Substitutions in a nanobody against ubiquitin carboxyl-terminal hydrolase 42-like

The target, ubiquitin carboxyl-terminal hydrolase 42-like from Xenopus laevis: MFFCLAVTCLNCTEASDTYDQFMDIQLDIRMSNSINQALCQYVQPEQLGECSYRCSKCHQMVTALKTVTVHQPSNVLTLCLNRFDIFSNRKIKKSVAYPECLDLRCYTSEPNGTPILYNLYAVLVHAGTTCNSGHYFCYVKGPNGNWYKMNDNSVTSVDIKIVLKQEAYLLFYIRYVLFTLSFL

The starting nanobody, numbered sequentially along the chain: QVQLVESGGGSVQPGESLRLSCQASGRNIVFFSMAWYRQAPGKQRELVARISSNGITEYGDSAWGRFTISRDNTRNTVYLQMTSLNVEDTAVYYCNGILGHKGLYPGGNDYWGRGTQVTVSS

Co-folded model of the target and the binder:
């Protein structure tokens, strides 16, 4: 998945864009109650420090904004809910809502285009109080559309309402391919 | 291509101070979370200090109160000011950069310097 990393000069309004590949989206959940809110926060412009950026058009040190947006979406979208503090070994146990169907369009570098639709197909849950201890289990959508809880050797059928209420650590989405049929 | 080059290492006596520098090239560090790690002989590499792309700092227990991480985006450089050094601070110190909007941990592209030796001996 490619991202657009942009710096916008606040003196001349010129943008400097670079494109980098990332495997997933790391979401800060401290101020958000849903992945939609967390994605909105992810793409919000942030001001760099005063006169901390050299603008190639102005040829001087300026104040600038930085932004990160999805540029080239992939078929698989992985969202990581950032629950662990690397120094304190503490876990954020906050509940964060996530939908079965996600439209990624408004979090991209072209926010006014057609919808980019994804379906949830897996949820990874960490059970425990610290990042170095606990247990992982997952929920997976089978080819029949039914959901299953996979916990070590145990596989049990579950209702999607249970899947959507988990304290998720990783969310796995797959893109709809309905547009491939539209040109026939 | 991103390169990180550490400097400012050397030999000092207990109680003395050193300032390490990490010069980045190839990319502007404004999108990077920057960190200092260290590795003593026979030990695992440990995180010493981290500074996010917007300047938020975090310290490991061994560094708290003695070391200060800072960044100068205008010089594309990250610093580690070390004070009150002791023998247990003897290690190779590595600069690390992670490319990402929030400077949050893993899943981003990371880069490492070659390291600079710090030796504290009486």
């Amino acid at each position: 998945m490619f991202f657009c990393l942009a710096v916008t000069c606040l003196n001349c309004t010129e943008a400097s864009d670079t494109y980098d590949q990332f495997m997933d989206i790391q979401l800060d959940i401290r101020m958000s109650n849903s992945i939609n809110q967390a994605l909105c926060q992810y793409v919000q412009p942030e001001q760099l420090g005063e006169c901390s950026y050299r603008c190639s058009k102005c040829h001087q040190m300026v104040t600038a904004l930085k932004t990160v947006t999805v540029h080239q979406p992939s078929n698989v979208l992985t969202l990581c809910l950032n629950r662990f503090d690397i120094f304190s070994n503490r876990k954020i146990k906050k509940s964060v809502a996530y939908p079965e169907c996600l439209d990624l369009r408004c979090y991209t570098s072209e926010p006014n285009g057609t919808p980019i639709l994804y379906n949830l197909y897996a949820v990874l849950v960490h059970a425990g109080t610290t990042c170095n201890s606990g247990h992982y289990f997952c929920y997976v959508k089978g080819p029949n559309g039914n959901w299953y809880k996979m916990n070590d050797n145990s596989v049990t059928s579950v209702d999607i309402k249970i899947v959507l209420k988990q304290e998720a650590y990783l969310l796995f989405y797959i893109r709809y391919v309905l547009f491939t049929l539209s040109f026939l | 291509q991103v390169q990180l080059v550490e400097s400012g290492g050397g030999s000092v006596q207990p109680g003395e101070s050193l300032r390490l520098s990490c010069q980045a090239s190839g990319r502007n560090i404004v999108f990077f979370s920057m960190a200092w790690y260290r590795q003593a002989p026979g030990k695992q590499r440990e995180l010493v200090a981290r500074i996010s792309s917007n300047g938020i700092t975090e310290y490991g227990d061994s560094a708290w109160g003695r070391f200060t991480i800072s960044r100068d985006n205008t010089r594309n450089t990250v610093y580690l000011q070390m004070t009150s050094l002791n023998v247990e601070d003897t290690a190779v110190y590595y600069c690390n950069g992670i490319l990402g909007h929030k400077g949050l941990y893993p899943g981003g592209n990371d880069y490492w310097g070659r390291g600079t030796q710090v030796t504290v001996s009486s």

All structures and binding effects here are computed predictions, not measurements.

1. Predicted affinity for the F31L+R50H+E58H variant goes up, making it the current lead. In CDR1, the smaller L31 keeps phenylalanine's contacts with target L5, V7 and K66, gives up A6 and V68, and adds a backbone hydrogen bond to K66. In CDR2, both histidines rest against target F87, and H50 also reaches I86. Replacing E58 removes a negative charge near target D85, which may relieve repulsion, though the substitutions cannot be credited separately.

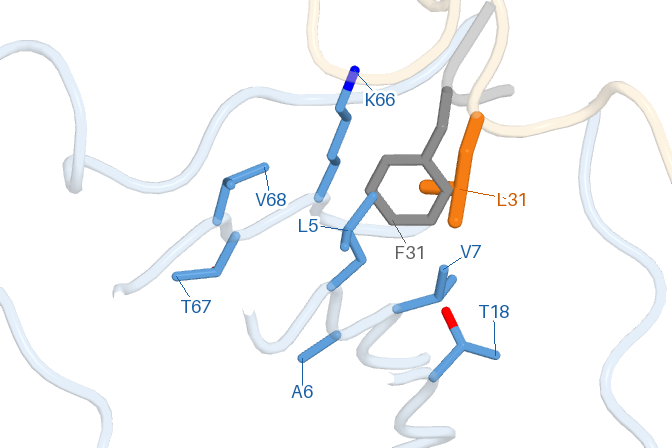
F31L beside target L5, V7 and K66, with the old side chain in gray, the new one in orange and target residues in blue. Only one of the repeated predictions is pictured each time, with dashes for its possible hydrogen bonds; only those that persist from model to model count as bonds in the text.

2. The modelled outcome of L31D+G100W+P106D is a large loss of binding. The variant cannot be placed reliably on the target, so any explanation is tentative. D31 would bring a charge to the nonpolar target residues L5 and V7, D106 would do the same near target I86, and tryptophan needs far more room than glycine.

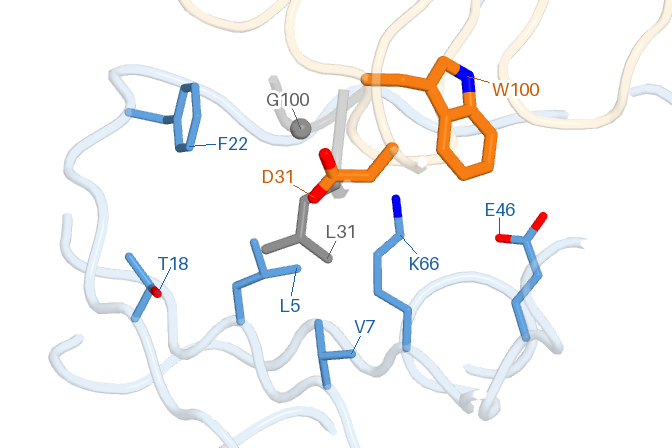
L31D and G100W with target L5, V7, F22 and K66.

3. Under S53L+Y105T+G108S, the interface is predicted to become weaker. In CDR3, Y105 lies against target D28, N82, F84 and D85 and hydrogen-bonds to R30, whereas the short threonine only grazes the surface. L53 trades a backbone hydrogen bond with target G49 for packing against E46 and L48, and binder position 108 stays peripheral. Losing the tyrosine's broad contact is a plausible cost.

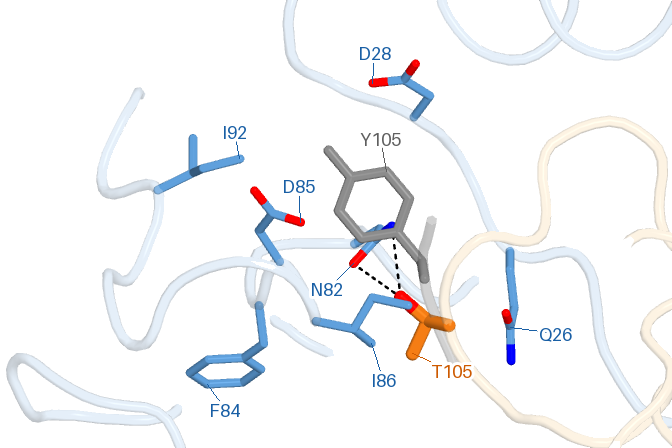
Y105T among target D28, N82, F84 and D85.

4. Incorporating K102G+L104I+G107Y should leave affinity about the same, so the current lead stays. Y107 settles against target Q26 and D28, where glycine offered little. Meanwhile, G102 exchanges lysine's contacts with target Y42 for a backbone hydrogen bond to E46, and I104 leaves target I86 for R30 while keeping F87. The gains and losses may cancel.

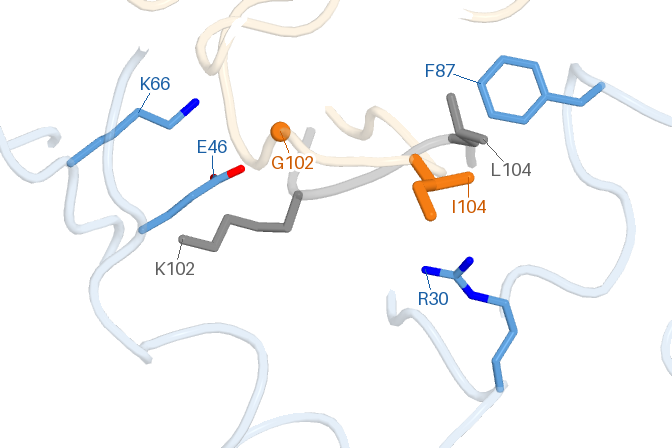
L104I and K102G near target R30, E46 and F87, with the old binder laid onto the new pose.

5. The binder with S53R+L104R+G107E is expected to bind far less avidly than the current lead. No dependable binding arrangement emerges, leaving no new contacts to inspect. Each substitution introduces a charge, and arginine seems a poor replacement for a leucine that sits against the hydrophobic target residues I86 and F87.

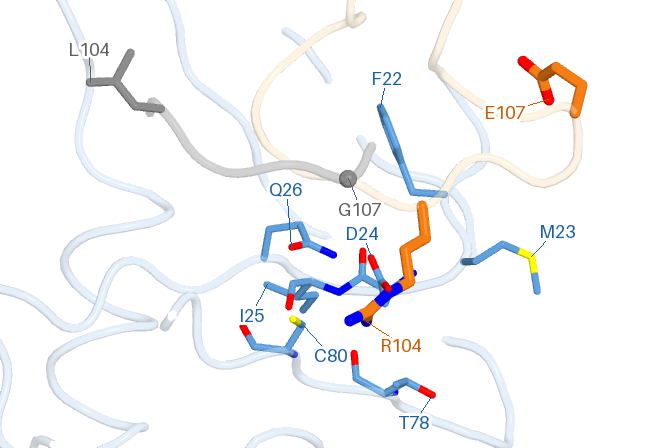
L104R and G107E near target F22, D24 and Q26, with the variant laid onto the earlier design's pose.

6. For L104F+Y105R, the predicted change in binding is essentially none, and neither substitution is kept. F104 still covers target I86 and F87, although without leucine's backbone hydrogen bond. R105 gives up the tyrosine's network and touches target I86 instead. The contacts do not explain why this costs so little, but the step suggests that tyrosine is not indispensable here.

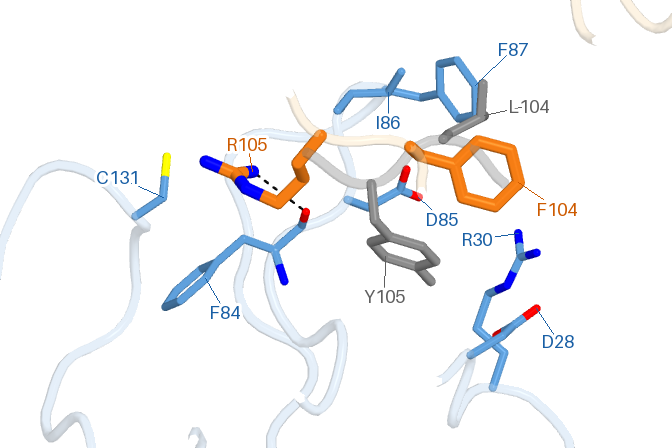
Y105R and L104F with target D28, D85, I86 and F87.

7. Computed affinity for the L31M+G107H variant goes up, and it becomes the current lead. M31 reproduces leucine's contacts with target L5, V7 and K66, including the backbone hydrogen bond. H107 both rests against target Q26 and hydrogen-bonds to it, where glycine only brushed past. Histidine is a natural partner for a glutamine amide, though a better fit by the flexible methionine could also contribute.

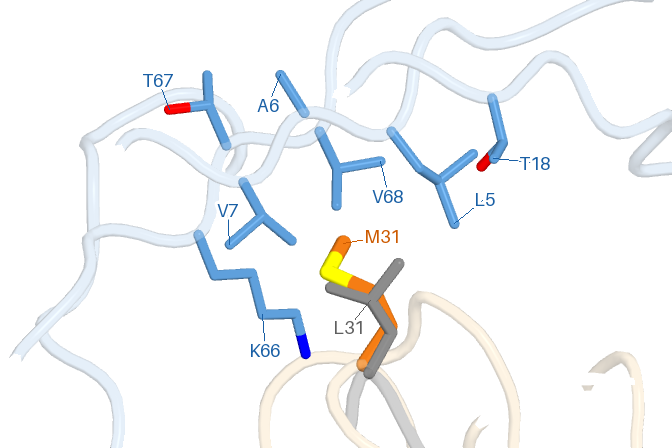
L31M beside target L5, V7 and K66.

8. The predicted outcome of M31F+Y105P is a loss of binding. Restoring F31 recovers contact with target A6 and V68 but drops this residue's backbone hydrogen bond to K66. P105 loses the tyrosine's hydrogen bonds to target D28 and R30, along with its broad packing. The pose also shifts, and binder L47 and H50 come off target I86, so the cost may be spread across the interface.

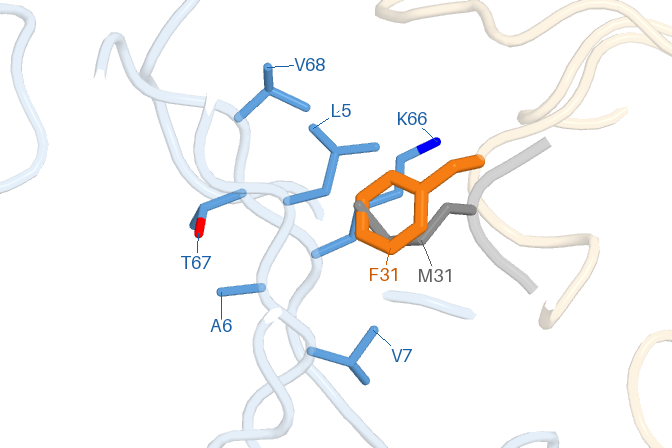
M31F among target L5, A6, V7, K66 and V68.

9. Under R27K+S53Y+Y59F, the modelled interface becomes weaker. K27 preserves the salt bridge to target D20 but lacks the hydrogen bond to T18, perhaps because lysine cannot span neighboring partners as arginine's branched tip can. Y53 hydrogen-bonds to target E46 and leans on L48 and K66, at the expense of serine's hydrogen bonds to G49 and K66. Binder position 59 has little contact in either form.

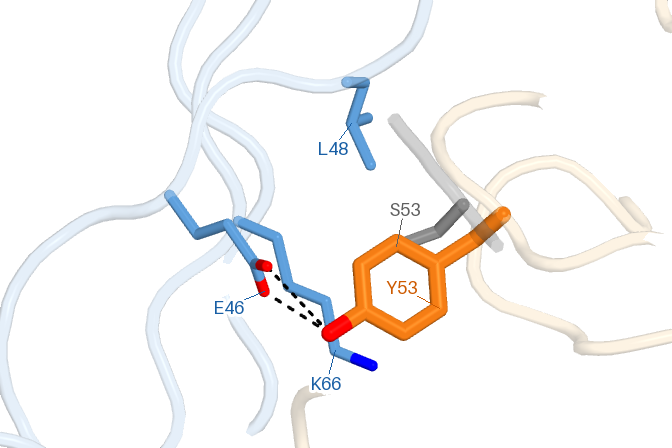
S53Y next to target E46, L48 and K66.

10. Incorporating L99S+G100L+L104I is predicted to reduce affinity. L99 covers target L5, D20 and F22, while serine offers only a hydrogen bond to D20. L100 takes up contact with target L5, F22 and V68, and I104 moves from target I86 and F87 to R30. Covering the hydrophobic patch from the neighboring position apparently does not make up for the combined losses.

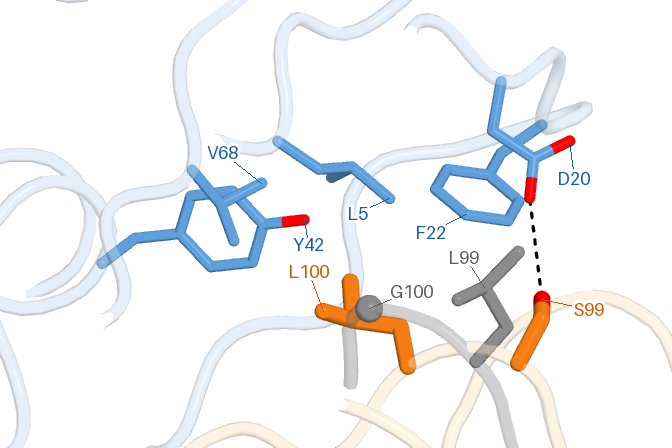
G100L and L99S with target L5, D20, F22 and V68.

11. The binder with S53H+K102L+H107S is expected to bind much less avidly than the current lead. L102 has no amine to replace lysine's hydrogen bonds to the target backbone at Y42 and Q44, and it lies against D28 instead. S107 loses histidine's hold on target Q26. H53 does hydrogen-bond to target E46 and K66, but the loss of polar anchors in CDR3 may outweigh this.

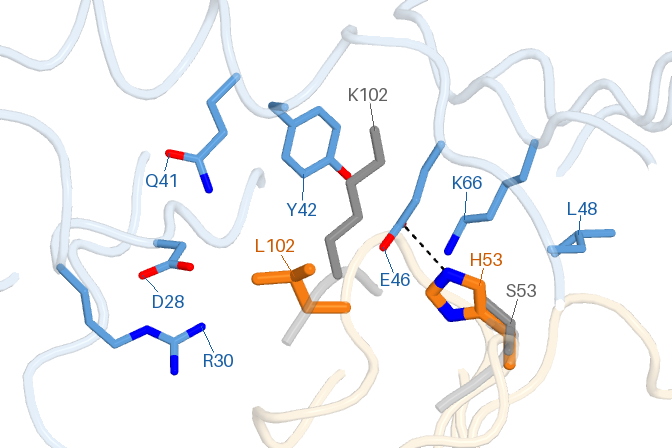
S53H and K102L with target D28, Y42, E46 and K66.

12. For G100W+H101S+N109Y, the computed change in binding is a large decrease. W100 spreads over target F3, L5, F22 and V68, which looks like a good chemical match. However, S101 loses contact with target Q26, and Y109 loses the hydrogen bond to the backbone of target Q21. Binder R27 and M31 also lose hydrogen bonds, suggesting that the added bulk disturbs how the nanobody sits.

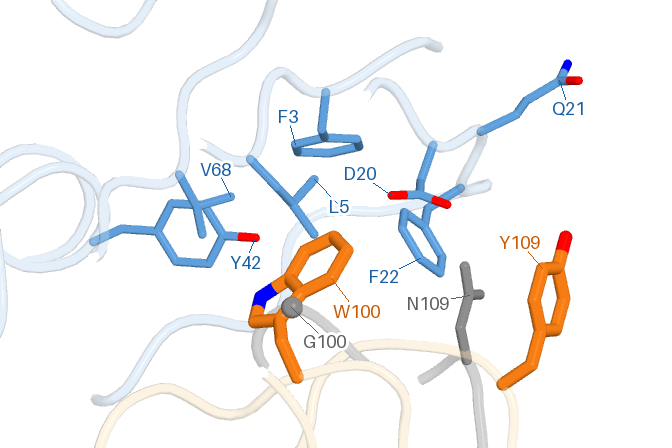
G100W and N109Y among target F3, L5, Q21, F22 and V68.

13. Predicted affinity for the S53Y+N109D variant falls sharply. Y53 makes the same trade as in step 9. D109 is nearly the same shape as asparagine, but its side chain cannot donate a hydrogen bond, and the link to the backbone of target Q21 disappears. Steps 12 and 13 both lose that link and both fare very poorly, which points to a role for N109 without isolating it.

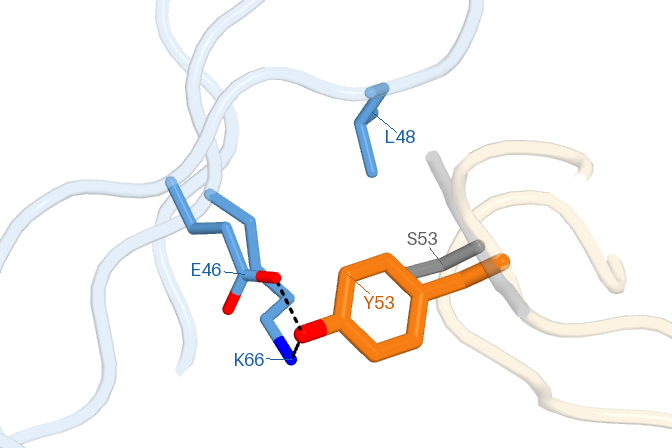
S53Y with target E46, L48 and K66.

14. The modelled outcome of G55N+L104I is no real change in binding, and the current lead stays. N55 only skims target G49. I104 keeps the backbone hydrogen bond to target I86 and the contact with F87, though it no longer packs against I86. Together with steps 4 and 6, this suggests that binder position 104 accepts several hydrophobic shapes.

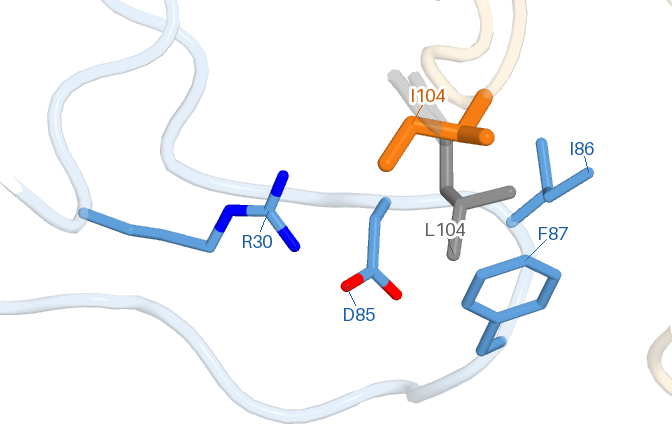
L104I beside target R30, D85, I86 and F87.

15. Under H58N+L99M, the interface is predicted to become much weaker. N58 still meets target F87, and M99 keeps target L5 and D20 while losing F22. Elsewhere, binder M31 loses its backbone hydrogen bond to target K66, and binder N54 and Y105 lose packing against target L48 and D28, respectively. Leucine's branched shape may matter, but these modest changes do not fully explain so large a drop.

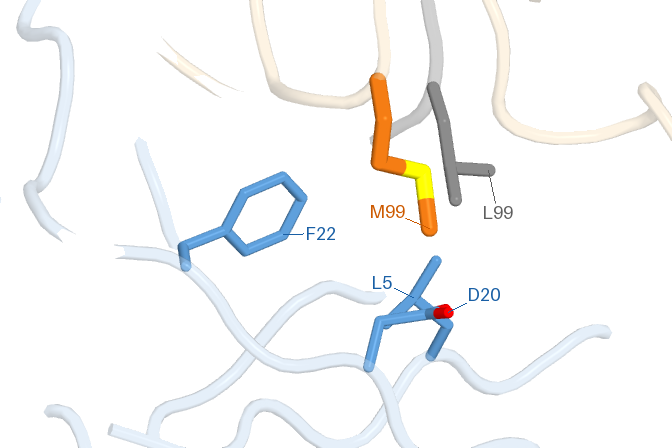
L99M against target L5, D20 and F22.

16. Incorporating H58F+L99I+P106K is expected to reduce affinity greatly. K106 gains a salt bridge to target D24 and contact with Q26. Against that, I99 retains target F22 but loses L5 and D20, and neither F58 nor binder H50 holds on to target F87. The new charge pair seems unable to offset poorer packing on separate parts of the target.

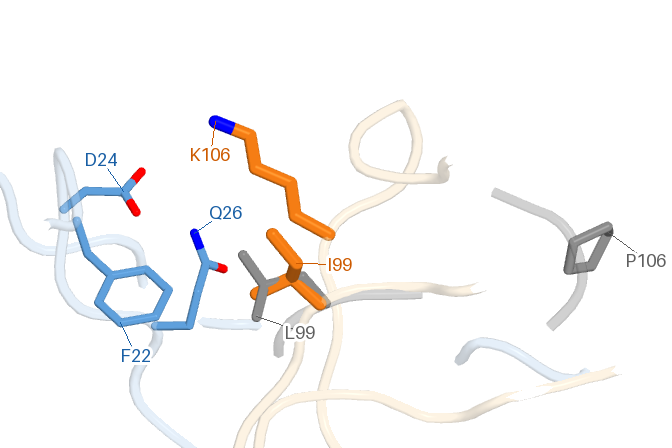
L99I and P106K near target F22, D24 and Q26, with the old binder laid onto the new pose.

17. The binder with R27Q+Y105Q+P106N is predicted to bind far less avidly than the current lead. Neutral Q27 loses both the salt bridge to target D20 and the hydrogen bond to T18. Q105 gives up the tyrosine's network around target D28, R30 and F84, and N106 hardly reaches target I86. Each amide removes contacts without building firm new ones, so all may share the cost.

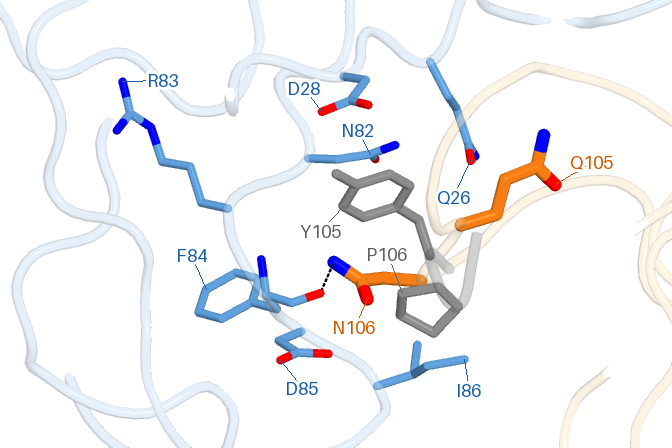
Y105Q and P106N among target D28, N82, F84 and I86.

18. For G55D+G100A+P106I, the predicted change in binding is an increase, and the variant becomes the current lead. I106 sits against the aromatic target residues F3 and F22, whereas proline touched I86. A100 gains a backbone hydrogen bond to target K66, and D55 makes no lasting contact. The pose shifts too: binder N28 engages target Y53 and the R54 backbone, while binder M31 leaves target L5 and V7. The gain may reflect both the new hydrophobic packing and this wider rearrangement.

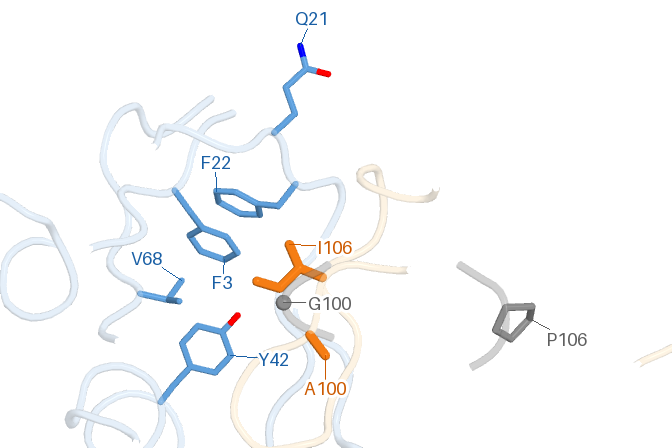
P106I and G100A near target F3, F22, Y42 and V68, with the old binder laid onto the new pose.

The best design comes from step 18 and is predicted to bind far better than the start. It carries F31M+R50H+G55D+E58H+G100A+P106I+G107H, accumulated in steps 1, 7 and 18.

Its sequence: QVQLVESGGGSVQPGESLRLSCQASGRNIVMFSMAWYRQAPGKQRELVAHISSNDITHYGDSAWGRFTISRDNTRNTVYLQMTSLNVEDTAVYYCNGILAHKGLYIHGNDYWGRGTQVTVSS

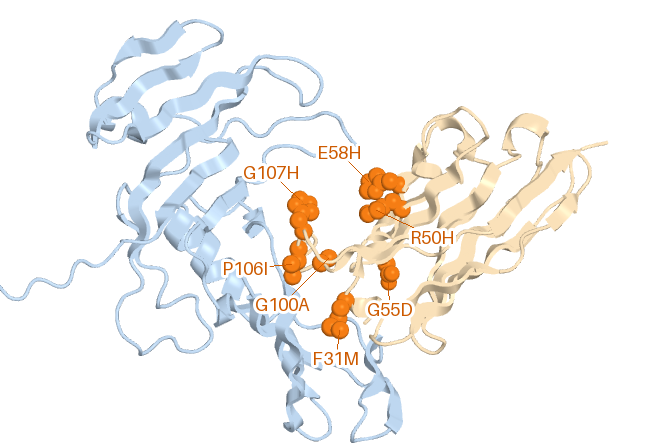
The whole final complex, with the target in pale blue, the binder in pale orange and side chains that differ from the start as orange spheres.

So what does this target want? The predictions favor aliphatic CDR3 side chains over target F3, L5 and F22, supplied by L99 and I106, with a small residue at binder position 100. Around them, they favor well-placed polar groups: R27 for target T18 and D20, H101 and K102 for the target stretch from Q41 to E46, H107 for target M23, D24 and Q26, and N109 for the backbone of target Q21. Binder histidines 50 and 58 cover target F87, while binder N28, V30 and M31 meet target Y53, L48 and K66, respectively. Binder position 104 appears to suit a range of hydrophobic residues.

The predictions argue against replacing binder R27, L99 or N109, enlarging S53, putting a bulky residue at 100, or adding charge at 31, 104 or 106. Variants with threonine, proline or glutamine in place of binder Y105 also fare poorly, although that tyrosine is not among the main contacts in the final pose. Because every step combines substitutions, these preferences remain inferences. Across them, the predictions tend to disfavor added bulk that comes at the expense of existing hydrogen bonds and close packing.